A binder at this site on the DUF2313 domain-containing protein from Peptoniphilaceae has to deal with mixed chemistry: hydrophobic side chains and an exposed strand edge lie among polar and charged groups that are costly to strip of water. All structures and binding outcomes here are computed, not measured.

Target sequence: MSLFLGRIHYIMYEKIIFQEDILESLLKFLDKDESAKLKKDLDREFPIERGELEDIIDTSNIHAWLDKRVVRSENRLAKAVSILLKNFDLEKIKNKFFEIGKNYNGGKTPLEAFNFITSKFLDGMPCDHALAILKNDKDELVFTVEKDVHESIWKNYVDPKNYWILRDNFIEGSLKSSNIKFEKIDENYILRK

Starting minibinder, 84 residues: SEEEIKKKALDYARKQDPNASDIRLYYEEKNDAYVAVFTAETEVGEVQYYANIPEEGEPKIFYPITDDDLIPEDNEIDLEELLQ

Predicted starting complex, target first:
């Protein structure tokens, strides 16, 4: 049905829903009543539609529609984390992200792991140049974050470093079974076999 | 200049792999930026790289392209004279 939707639009929406799935898993960390209240508040303030993209998107404003949902999803996650940090220390939330990550296959090689990261996380599109590769060989891939596209929203809720800390733990979880080490040394992220 | 960008893109691709192939250059209007696409041999096989070629500063690879649908389609810049 969609004459105007390209693969890149579906990739963007899939990344939005990936982050929303993480949020849903994260909400189970709260008791039932607190979880339901927070979900209701997030859905009212920052609504995210679920469904077939061609059925829900405004095809006269494709880029703007998707961009708004990226912003809404970022606000939803950041706000949820800020509320969790009032009740739990960061280490407990980090461990939750690690456990959520274990449900994903993050790849068996450094390149596969990098492609997993870039296919799932909302760092913008290739044309946003958010990540840069410094080294790519059989046993090691090194990359840097050139733009922190999350900071402008996350700073309204918590220290923006929390986004990266929690994301890094998710990634470590997703690589648990594949014998790929994921670490940050200075400004460099290293994926090592 | 555009000529300087062409040389910079070609030099960068060949620095990554002296035998780099399918070297193409695009201008991305959205970002007011130049992007090189080239294929290099790596230990994991052929990888098509997508690299930012800034007017000032060092080029950087920001995406190894394994899906042709993500390659820029518009504003290709002719490298023919420099590729001979």

At the start, the binder's fourth strand pairs with the target through backbone hydrogen bonding between binder Ile61 and target Ile133. Below, Arg7, Ile8 and all residues numbered above 100 belong to the target, and the rest to the binder. Each trial is made on, and compared with, the best design so far, called the template.

Trial 1 combines F62Y, Y63F and P64W on the fourth strand and gives a far better predicted binder. Tyr62 keeps its predecessor's contact with target His129, adds Ala132 and Glu146, and hydrogen bonds to the glutamate. Position 63 loses Pro126, and Trp64 finds no steady partner where proline touched Leu111, Phe114 and Ile133. Elsewhere, binder Thr42 gains Leu111 and Glu43 bonds to Thr109. No single replacement can take the credit, and all three enter the template.

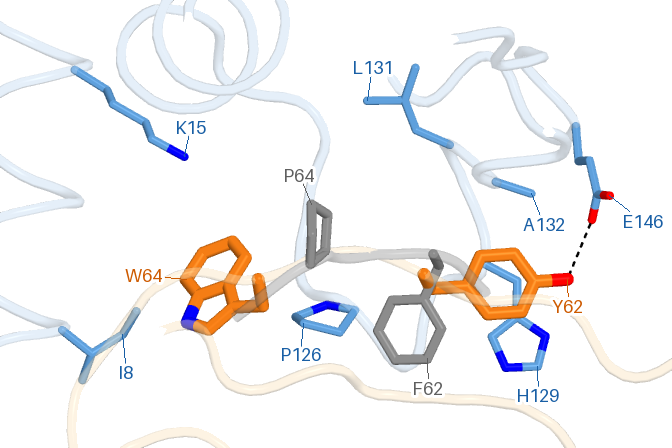
F62Y and P64W with target His129, Ala132 and Glu146, showing old side chains in gray, new ones in orange and target residues in blue. The close-ups each come from a single predicted structure, whose polar contacts are dashed; the text follows the consensus of the predictions, so the two can differ.

Trial 2, with V44D, Y62F and F63L, is predicted to weaken binding greatly. In a binder loop, Val44 rests against target Leu111, Glu112 and Asn115; aspartate bonds to Thr109 but brings negative charge near Glu112. Phe62 retains only His129, Leu63 reaches Pro126, and the binder shifts. Charge repulsion may contribute, though this trial cannot isolate it.

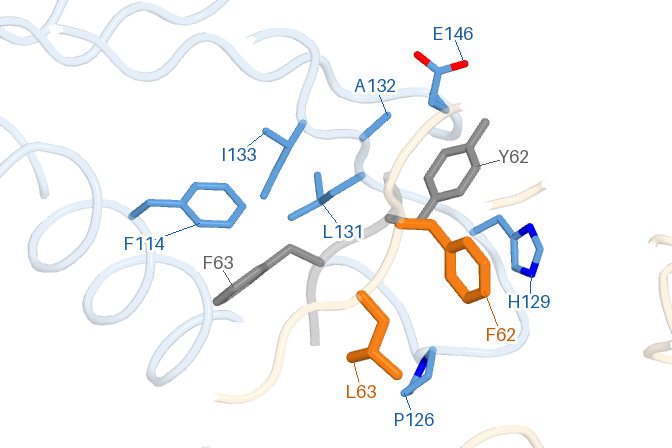
Y62F and F63L with target Pro126, His129, Ala132 and Glu146.

In trial 3, K30E, N31D and T42D make predicted affinity much lower. The template's loop residue Lys30 forms a salt bridge with target Asp128, Asn31 bonds to His129 and the Cys127 backbone, and Thr42 on the second strand touches Leu111. The variant cannot be placed reliably. Acidic groups plausibly make poor neighbours for both Asp128 and the nonpolar leucine.

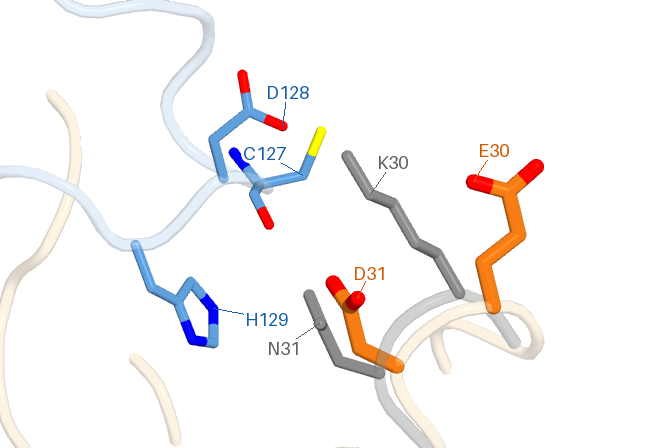
N31D and K30E laid onto the template's pose, with target Cys127, Asp128 and His129.

Trial 4 pairs V44D with K60G and is predicted to destabilize the complex severely. Besides the loop valine, it removes a fourth-strand lysine that lies against target Ala132 and forms a salt bridge with Glu146. Glycine also tends to loosen strands, but no dependable structure emerges to show which change matters.

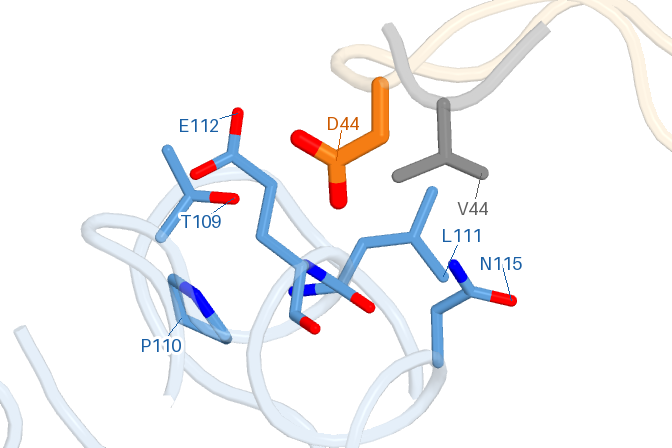
V44D laid onto the template's pose, with target Leu111, Glu112 and Asn115.

E43Q alone, in trial 5, yields a far poorer predicted binder. Loop residue Glu43 hydrogen bonds to target Thr109 and touches Leu111, close to the like charge of Glu112. Glutamine should relieve that repulsion and can still hydrogen bond, yet the binder's placement becomes uncertain. The contacts do not explain this result.

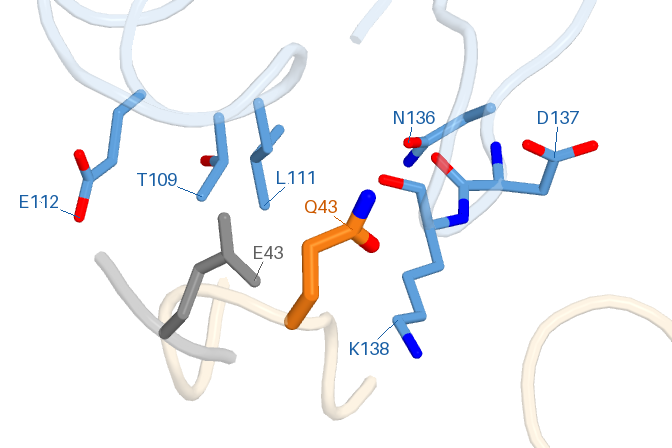
E43Q laid onto the template's pose, with target Thr109, Leu111 and Glu112.

Trial 6, Y50H on the third strand, is predicted to improve binding and becomes the template. Tyr50 touched target Pro126, whereas histidine has no lasting contact. Binder Asn31 loses its hydrogen bonds to the target, while Phe63 gains Ile8 and Trp64 gains Thr118. The benefit may be indirect, with the smaller ring letting the neighbouring strand settle against the target.

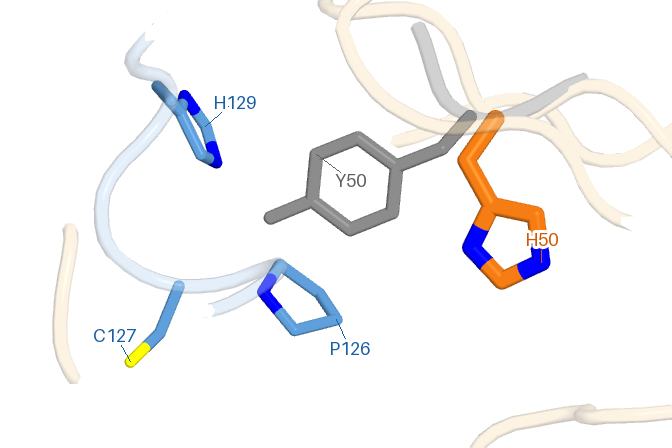
Y50H with target Pro126, Cys127 and His129.

With N52Y in trial 7, predicted affinity is lower. Asn52, also on the third strand, has no steady partner, and tyrosine reaches target His129. Binder Tyr62 gains a bond to Glu146, but Phe63 leaves Ile8 and Thr66 loses its backbone bond to Arg7. The new contacts apparently do not repay those losses.

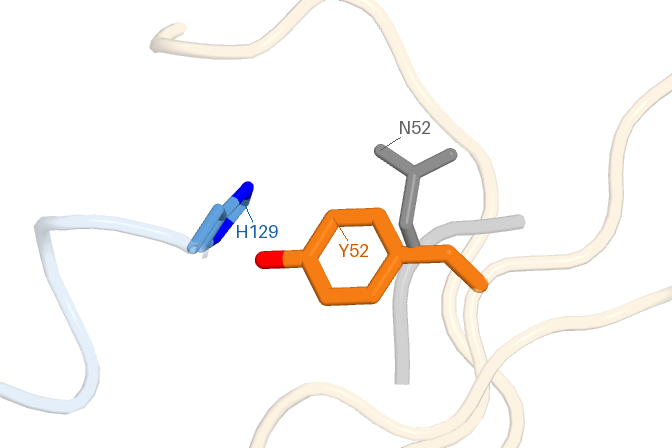
N52Y with target His129.

Trial 8 introduces K60I, I61W and T66Y, which together are predicted to impair binding greatly. They remove the lysine that pairs with target Glu146, enlarge the side chain against Ile133, and replace a loop threonine bonded to Arg7. Crowding at the paired strands is possible, but the modelled complex is too uncertain to assign a cause.

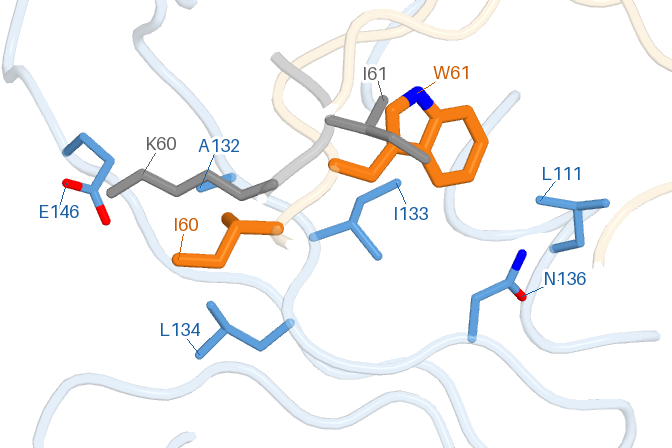
I61W and K60I with target Ala132, Ile133, Leu134 and Glu146.

Trial 9 makes V44D by itself, and predicted affinity is much lower. Aspartate hydrogen bonds to target Asn115 but gives up valine's packing against Leu111, Glu112 and Asn115, and puts its charge beside Glu112. Lost packing and repulsion probably outweigh the new bond. This replacement could by itself account for trials 2 and 4, although their other changes may also hurt.

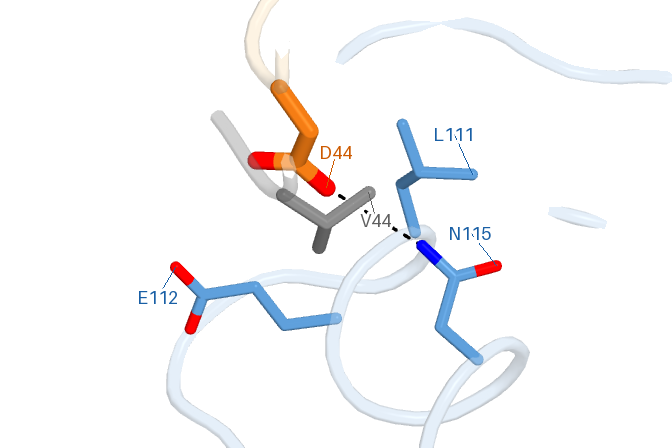
V44D with target Leu111, Glu112 and Asn115.

Trial 10, E43T, is predicted to weaken binding. Glu43 lies along target Thr109, Leu111 and Glu112 and bonds to Thr109, while the shorter threonine only grazes them. Reach may matter, but since glutamine is as long as glutamate and also fares badly, the carboxylate itself seems to count.

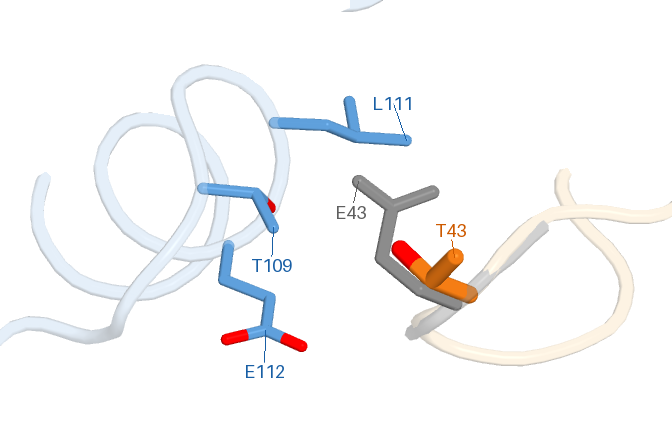
E43T with target Thr109, Leu111 and Glu112.

K60L makes trial 11 a poorer predicted binder. Leucine preserves the contacts with target Ala132 and Leu134 but cannot form the salt bridge to Glu146, and binder Glu43 also loses its packing against Thr109. This suggests that lysine contributes through its charge, beyond what its hydrocarbon stem covers.

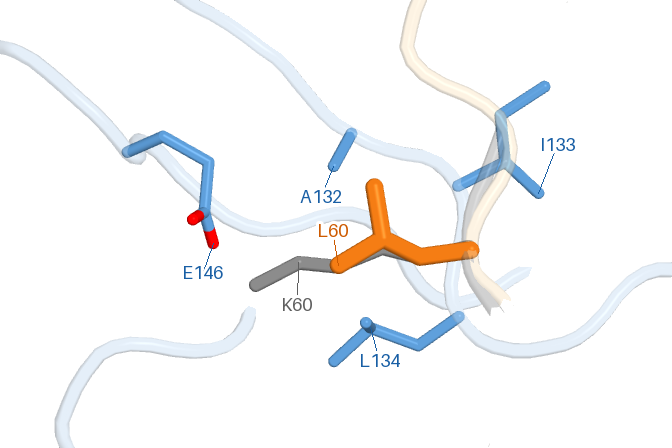
K60L with target Ala132, Leu134 and Glu146.

In trial 12, K30W and Y62H are predicted to destabilize the complex. Position 30 only brushes target Cys127 with either side chain. His62 stays against His129, as tyrosine did, and adds a hydrogen bond to it. These contacts offer no clear reason for the decline.

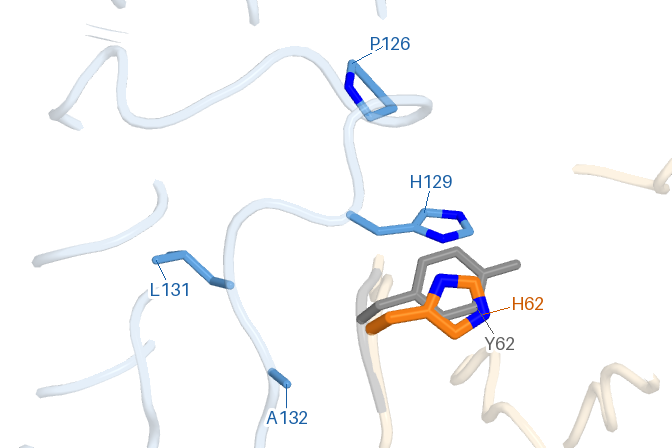
Y62H with target Pro126, His129, Leu131 and Ala132.

Trial 13 combines Y62Q and W64V and gives a much poorer predicted binder. In this template, Trp64 sits against target Phe114, Thr118, Leu131 and Ile133 and hydrogen bonds to Thr118. Valine instead touches Leu111, Phe114 and Asn115. Gln62 adds bonds to His129 and the Leu131 backbone, but the binder moves, parting Thr42 from Leu111 and Glu43 from Thr109. Loss of the large indole is a plausible cause, though it is not tested alone.

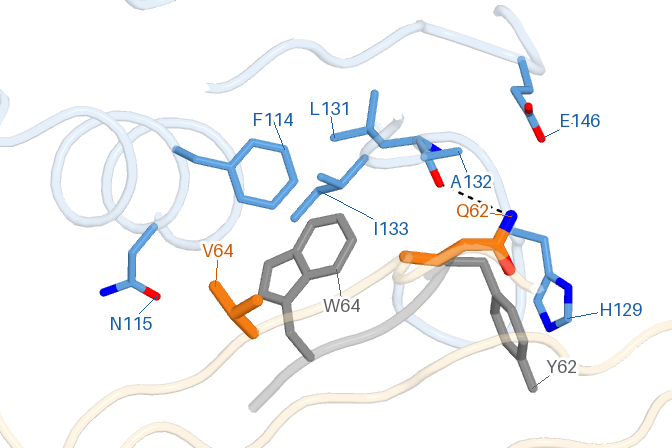
W64V and Y62Q with target Phe114, Asn115, His129, Leu131 and Ile133.

Trial 14, Y62F with F63V, is predicted to strengthen binding, and both replacements join the template. Phe62 contacts target His129, Ala132 and Glu146, where tyrosine by now touched only His129. Val63 keeps Pro126 and releases Ile8, and some contact with Arg7 is lost. Better seating of the ring or valine's preference for strands could be responsible. Y62F also appears in trial 2, a reminder that a losing combination does not condemn every member.

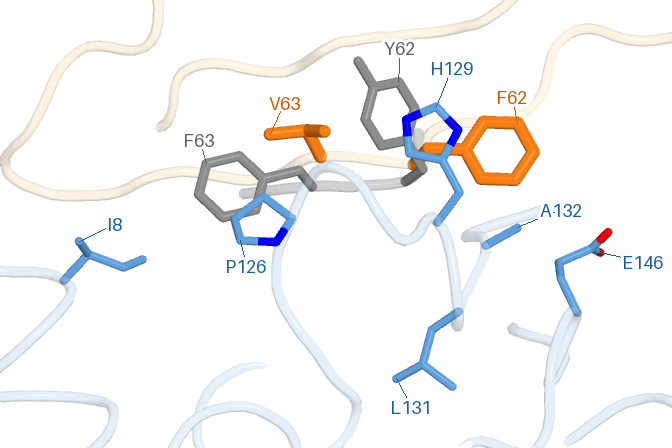
Y62F and F63V with target Ile8, Pro126, His129, Ala132 and Glu146.

For V44H in trial 15, predicted affinity is far lower. The compact valine against target Leu111, Glu112 and Asn115 gives way to a larger, polar ring, and no well-defined complex results. Taken with aspartate, this suggests that the spot suits a small nonpolar side chain.

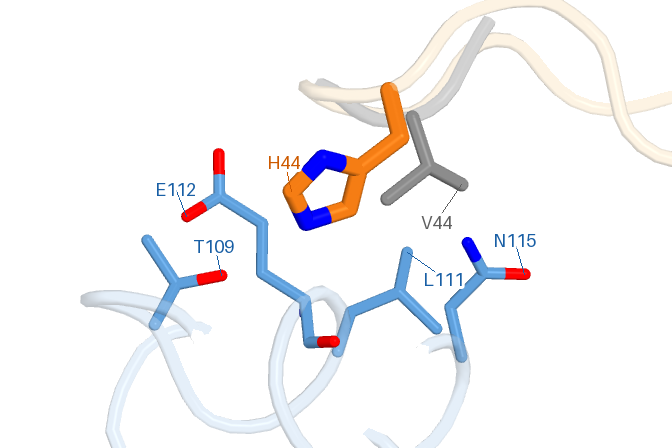
V44H laid onto the template's pose, with target Leu111, Glu112 and Asn115.

Trial 16 brings together K60I and F62M and is predicted to impair binding severely. Isoleucine cannot keep the salt bridge to target Glu146, and flexible methionine replaces the flat ring against His129, Ala132 and Glu146. The binder has no reliable placement. The result agrees with the cost of losing lysine in trial 11, but methionine's share is unknown.

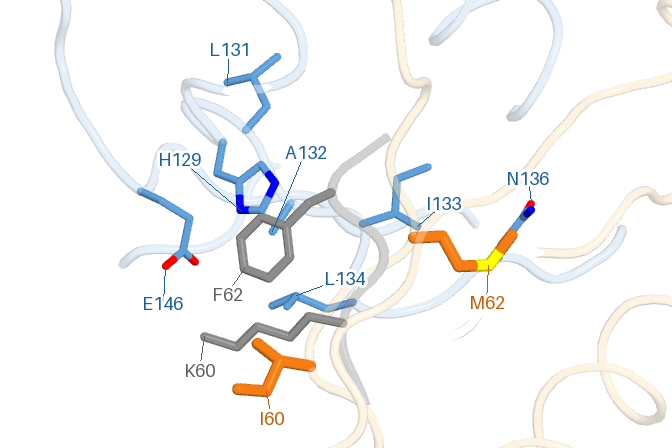
F62M and K60I laid onto the template's pose, with target His129, Ala132, Leu134 and Glu146.

The best design overall comes from trial 14 and is a far better predicted binder than the start. It carries Y50H, Y63V and P64W, with position 62 back at its original phenylalanine.

Final sequence: SEEEIKKKALDYARKQDPNASDIRLYYEEKNDAYVAVFTAETEVGEVQYHANIPEEGEPKIFVWITDDDLIPEDNEIDLEELLQ

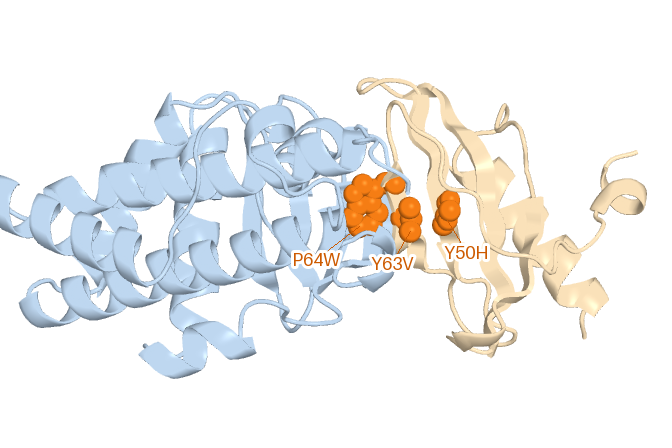
The final complex, with the target in pale blue, the binder in pale orange and side chains that differ from the start as orange spheres.

The predictions favor a binder strand paired with target Ile133 through Ile61. Along it, they favor a long positive side chain at 60 for Glu146, an aromatic ring such as phenylalanine at 62 against His129 and Ala132, valine at 63 by Pro126, and tryptophan at 64 against Phe114, Thr118, Leu131 and Ile133. The preferences at 62 to 64 rest on combined replacements. In the binder loop over target Leu111, they favor glutamate at 43 and a small hydrophobic residue at 44. Binder Tyr49 and Asp67 add polar links to Asn136 and Arg7, and histidine is preferred to tyrosine at 50. They disfavor aspartate or histidine at 44, loss of charge at 43 or 60, tyrosine at 52, and acids placed together at 30, 31 and 42.